# Editing a minibinder against maltose O-acetyltransferase

The starting design was a 68-residue minibinder that laid one strand and one helix against bacterial maltose O-acetyltransferase. All structures and binding outcomes here were computed predictions, not laboratory measurements.

Target sequence: MGATQVYGTGNIRFGGDALLYPGVYLETEGDGEIVLGKGVVLSSGVHIVARSRIVLGDGCMVGEYASLRDANHTRESGITLRDSPHVARPIVLGREVWIGRGVAVLSGVTLGDHATVGANAVVTRDVAAGETVGGVPAKPLQTR

Starting binder: EPSITLPVPHMTKEQLLERVRSIARNLNVKEYILISKGKEAFATKSLEEVLKKIEKDFKEFDYLKIIL

In silico complex, binder last:
């Protein structure tokens, strides 16, 4: 149950070595693609599910139980949520991005090189290179 | 060279076996390398062989590196 699993189309690209801890779940559907740069670390329980494209640049470290999902069901009249179509917007992490444990990165978000996301944050908007964000919704944290 | 590294001491034998099978089922694996004390201890291109080696000697290894 805690084992790393790869599901779906297998459209996953590796730029070098990736270290995958137990419980990591990687899934692609349709034309969805996951790209993992060299030196990426996915800690225990990380879920990455792509219906369009999810990219982690070289050296990204993703904390335990973080979730990167690039698609959402739509809410449409006359259709249950279960049966509604998905809208997918790519998620892109630059080089050396650090995602704290329990973070959710929402569809369509870009995190610039060296961005840091504090534990348990929900990232709803792009994060600039080198910026540290936290909270729900995630907002810049003042650093010294 | 594309690869996946699995930290063996962080999982049970059953978890490791299941993960190796899942990777082999969904990705094109070229080679399996079991690492002990920082050195390659066993290498094979065969899924069956690496599974048997894990079954026999699981506790001897620190990492399994899977070449893609």
């Amino acid at each position: 149950m805690g084992a790393t699993q790869v599901y779906g189309t297998g459209n996953i690209r590796f730029g070098g070595d990736a270290l995958l801890y137990p419980g990591v779940y990687l899934e692609t559907e349709g034309d969805g693609e996951i790209v993992l740069g060299k030196g990426v670390v996915l800690s225990s329980g990380v879920h990455i599910v792509a219906r369009s494209r999810i990219v982690l640049g070289d050296g990204c470290m993703v904390g335990e139980y973080a979730s990167l999902r690039d698609a959402n069901h739509t809410r449409e009249s006359g259709i249950t949520l279960r049966d509604s179509p998905h809208v997918a917007r790519p998620i892109v992490l630059g080089r050396e991005v650090w995602i704290g444990r329990g973070v959710a990165v929402l569809s369509g978000v870009t995190l610039g090189d060296h961005a840091t996301v504090g534990a348990n944050a929900v990232v709803t908007r792009d994060v600039a290179a080198g910026e540290t964000v936290g909270g729900v919704p995630a907002k810049p944290l003042q650093t010294r | 060279e594309p690869s996946i590294t699995l930290p063996v001491p962080h999982m049970t034998k059953e978890q490791l076996l299941e993960r190796v099978r899942s990777i082999a089922r969904n990705l094109n694996v070229k080679e399996y390398i079991l690492i002990s004390k920082g050195k390659e201890a066993f290498a094979t291109k065969s899924l069956e062989e690496v599974l048997k080696k894990i079954e026999k000697d699981f506790k001897e290894f620190d990492y399994l590196k899977i070449i893609l």

The binder's first strand paired with the target, S3 and T5 making backbone hydrogen bonds to target G16, A18 and L20. The following loop lay against target Y21 and P22, and the first helix ran along target A3 to V6. Residues belong to the binder unless labelled as the target's.

## 1. E1->K

This edit reversed the charge of the terminal E1, which grazed target G16 and D17. It likely made the binder neither tighter nor looser than the starting design, which remained the incumbent, or best design so far. K1 grazed the same residues, probably too lightly for charge to matter.

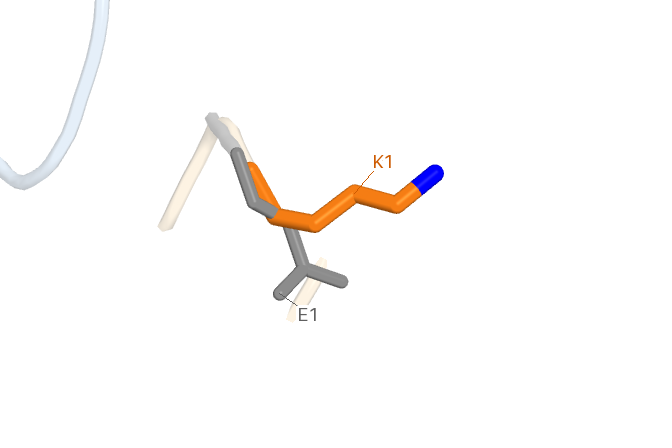
E1->K, with the old side chain gray and the new one orange; target residues, blue in close-ups, were too distant to draw. The close-ups each come from a single predicted structure, whose polar contacts are dashed; the text goes by what most predictions agree on, which may be fewer bonds.

## 2. I4->T

In the strand, I4 rested against target F14 and L20. For I4->T, predicted binding was much lower. The candidate could not be placed reliably, suggesting that threonine was too small and polar for this hydrophobic patch.

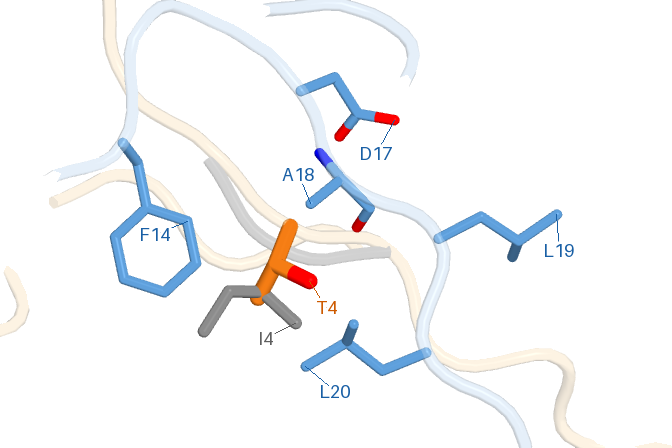
I4->T, overlaid on the earlier pose, with target F14 and L20.

## 3. M11->F

The loop residue M11 touched target P22. Taken alone, the M11->F candidate was predicted to bind far more tightly, and it became the incumbent. F11 reached both target Y21 and P22, plausibly because a flat aromatic face suits tyrosine and proline rings. In the helix, I23 and N26 gained contact with target Y7, while R19 let go of target T4 and the backbone of target L20.

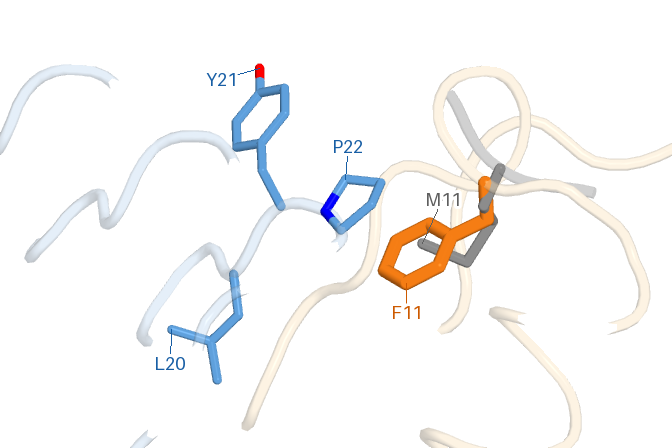
M11->F beside target L20, Y21 and P22.

## 4. F11->L

Leucine replaced the ring that lay against target Y21 and P22. Under F11->L, the interface was expected to become much weaker. L11 retained only target P22, while L6 lost target L20 and R19 lost its hydrogen bond to the backbone of target Y21. Hydrophobicity alone was apparently insufficient.

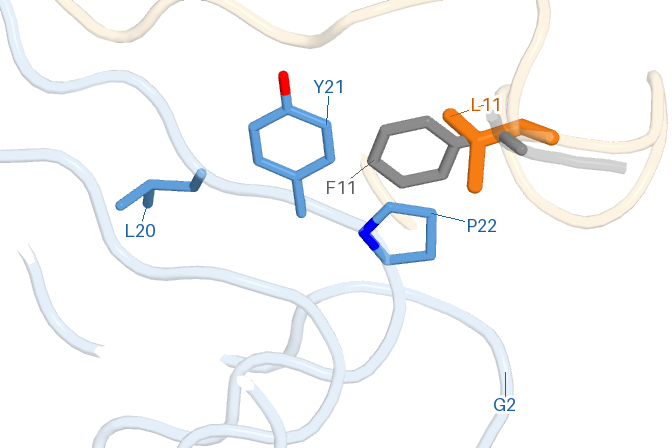
F11->L beside target L20, Y21 and P22.

## 5. I23->R

In the helix, I23 leaned on target Y7. Calculations indicated that I23->R strongly disfavored complex formation. No dependable pose emerged; a long, charged side chain may have disrupted nonpolar packing against the target or within the binder.

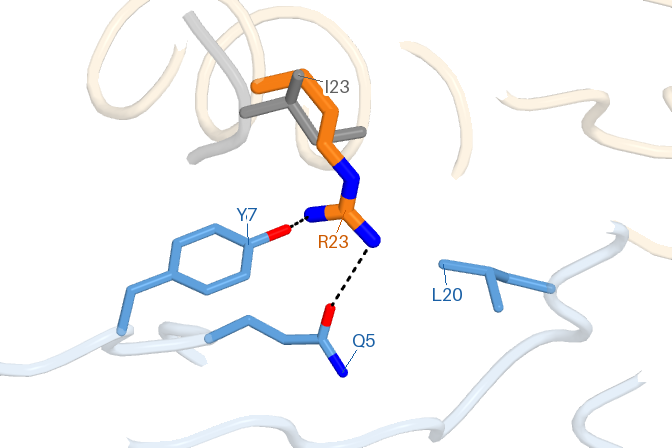
I23->R with target Q5, Y7 and L20.

## 6. R25->K

The helix residue R25 only brushed target T4. R25->K likely left binding about as tight as the incumbent's and was not retained. K25 found no lasting partner, suggesting that arginine had contributed little.

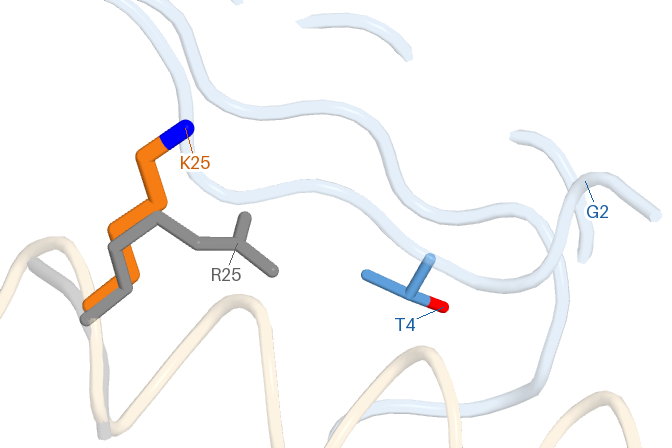
R25->K near target G2 and T4.

## 7. F11->I

A β-branched side chain replaced F11, the partner of target Y21 and P22. For F11->I, computed binding was far lower. I11 touched only target P22, and L6, H10 and I23 lost target L20, Y21 and Y7, respectively. New hydrogen bonds from R19, S22 and N26 to the target backbone apparently could not make up for the missing ring.

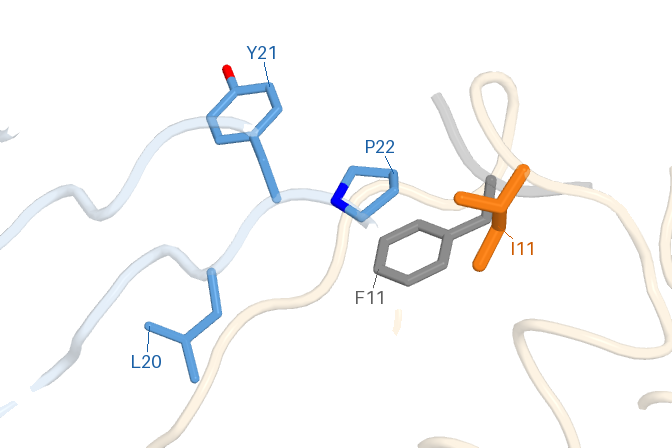
F11->I beside target L20, Y21 and P22.

## 8. L6->W

The strand residue L6 sat against target L20. On its own, L6->W was predicted to give much looser binding than the incumbent's. W6 still touched target L20, but I23 and N26 lost target Y7, with N26 turning to target V6. The bulky indole may have displaced the helix.

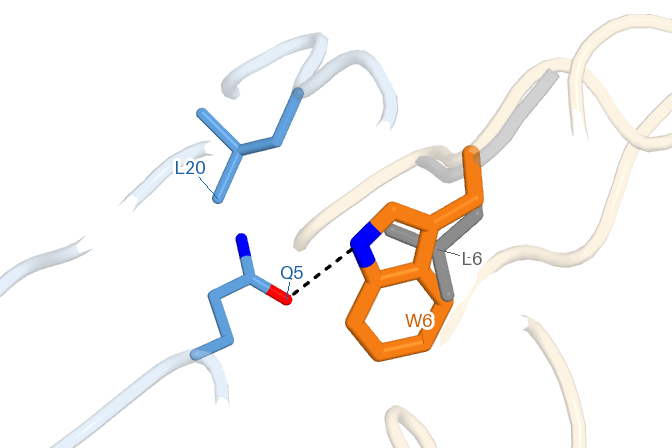
L6->W with target Q5 and L20.

## 9. R25->W

A large aromatic replaced R25, which skimmed target T4. Under R25->W, the modelled interface became neither stronger nor weaker, so the incumbent stayed. Like lysine, tryptophan made no persistent contact, consistent with a position outside the binding surface.

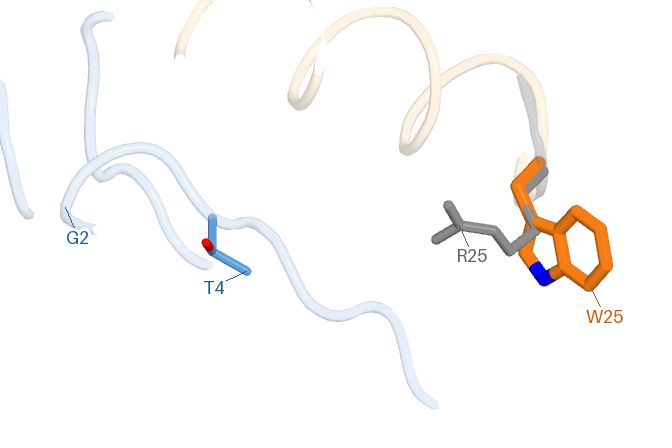
R25->W near target G2 and T4.

## 10. R19->M

From the incumbent's helix, R19 hydrogen-bonded to the backbone of target Y21 and V24. Calculations indicated that R19->M favored complex formation, and the edit joined F11 in a new incumbent. M19 gave up those bonds and settled against target Q5. A flexible, nonpolar chain may have fitted here without the cost of stripping water from a charge.

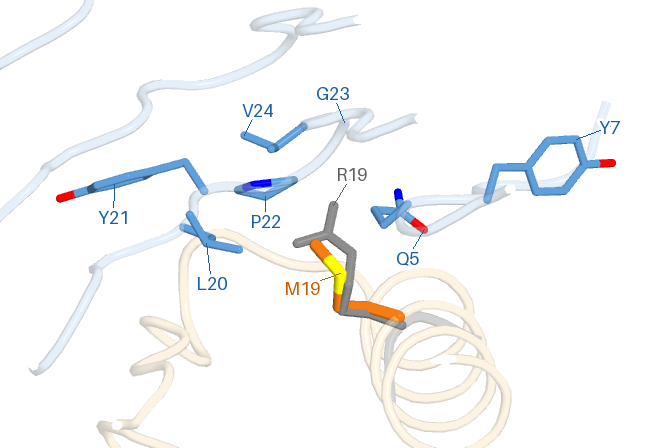
R19->M with target Q5, Y21 and V24 among its neighbors.

## 11. E18->D

This edit shortened E18, a helix residue touching target A3. It likely made the binder no tighter or looser and was not carried forward. D18 preserved both charge and contact, which probably explained the tolerance.

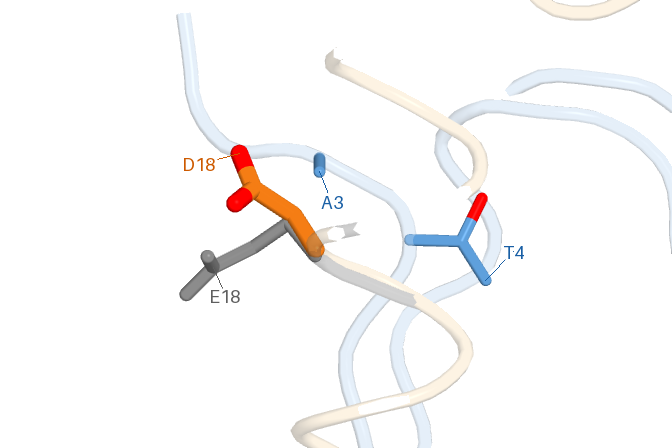
E18->D beside target A3 and T4.

## 12. I4->N

An amide replaced I4 where it met target F14 and L20. For I4->N, predicted binding fell sharply. As with threonine, the pose was uncertain, again suggesting that this patch needed a nonpolar partner.

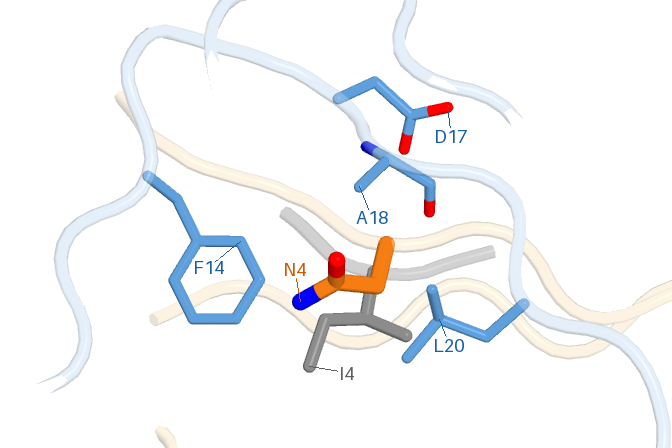
I4->N, overlaid on the earlier pose, with target F14 and L20.

## 13. E1->S

In the incumbent, E1 scarcely reached target G16. Taken alone, the E1->S candidate was expected to bind about as tightly, and it was not adopted. S1 had no stable contact, and a new one between L27 and target G10 brought no evident benefit.

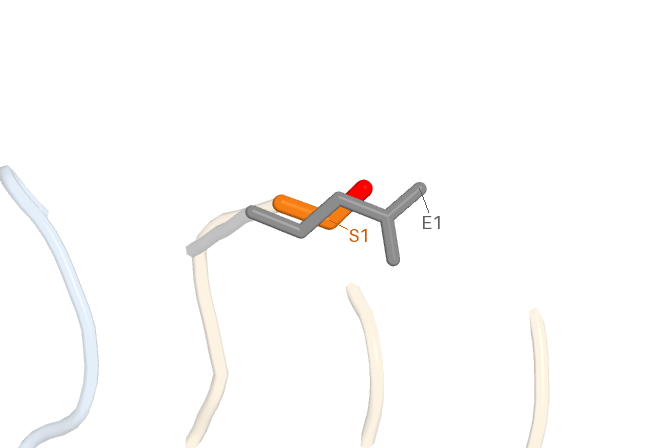
E1->S, with no target residue near enough to draw.

## 14. S3->D

The strand residue S3 paired with the backbone of target G16 and A18 and hydrogen-bonded to target D17. Under S3->D, the predicted interface became much weaker. D3 paired with target D17 and A18, and T5 lost its hydrogen bond to target D17. The two aspartates now lay close together, making charge repulsion the likely cause.

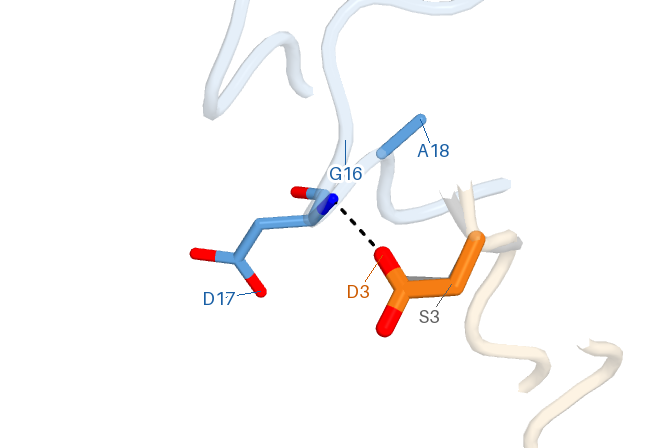
S3->D beside target G16, D17 and A18.

## 15. I4->F

This edit enlarged I4, the hydrophobic partner of target F14 and L20. Calculations indicated that it heavily disfavored complex formation. F4 kept both contacts and added target A18, and L27 gained target G10. However, P2 and L27 lost target F14, and S3 lost its backbone bond to target G16. The ring probably crowded its neighbors.

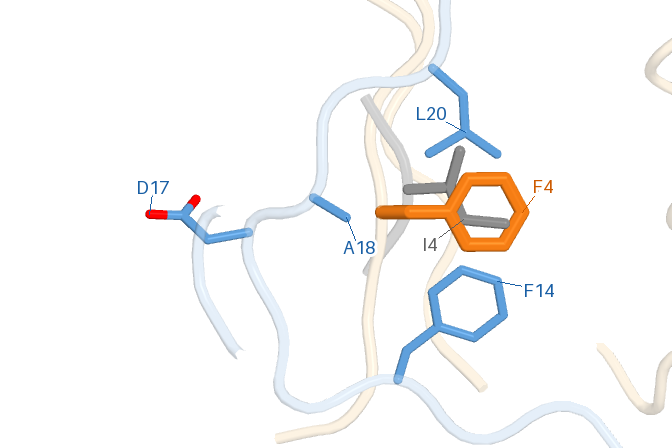
I4->F with target F14, A18 and L20.

## 16. M19->H

In the helix, M19 rested on target Q5. M19->H likely made the binder looser than the incumbent. H19 instead touched and hydrogen-bonded to target T4. As with arginine, polar bonding here seemed to be worth less than methionine's pliable packing.

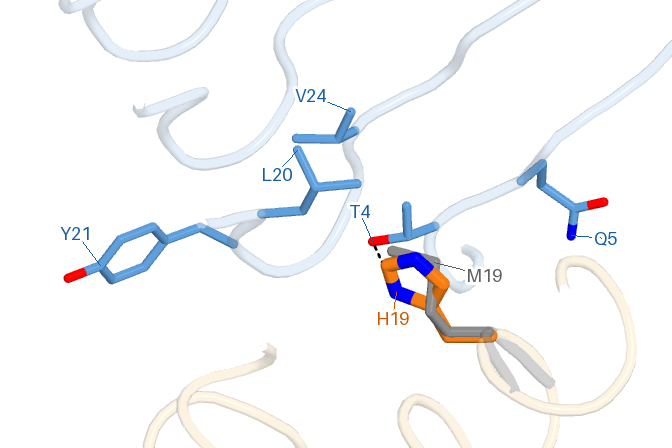
M19->H with target T4, Q5, L20, Y21 and V24.

## What this target wants from a binder

The best design carried M11->F + R19->M. Its interface was modelled with confidence, and its predicted binding was far better than the starting design's.

Final binder: EPSITLPVPHFTKEQLLEMVRSIARNLNVKEYILISKGKEAFATKSLEEVLKKIEKDFKEFDYLKIIL

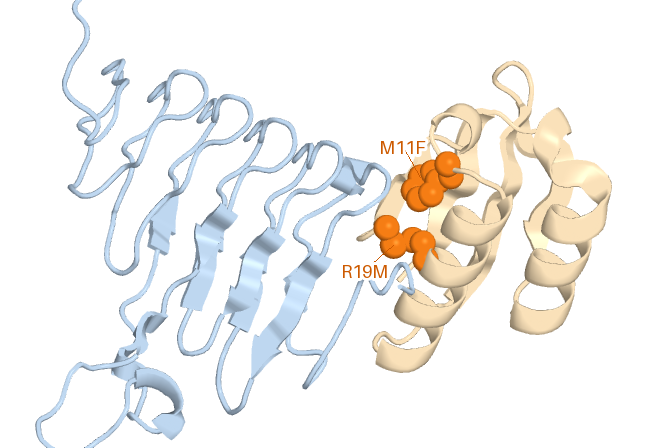
The final complex, with the target pale blue, the binder pale orange and the side chains from M11->F + R19->M as orange spheres.

The predictions favored a binder strand paired with target G16 to L20, with the neutral hydroxyls of S3 and T5 beside target D17 and the medium-sized aliphatics I4 and L6 on the patch formed by target F14 and L20. They disfavored aspartate at position 3, polar residues or phenylalanine at 4, and tryptophan at 6.

Beyond the strand, they favored an aromatic ring at position 11, where phenylalanine spanned target Y21 and P22 while methionine, leucine and isoleucine reached only the proline. In the helix, they preferred nonpolar side chains at two sites: methionine over arginine or histidine at 19, and isoleucine over arginine at 23. S22 and N26 bonded to the target backbone but were never edited, and positions 1, 18 and 25 tolerated the edits tried. Overall, the predictions rewarded nonpolar side chains of fitting shape more than extra bulk or extra hydrogen bonds.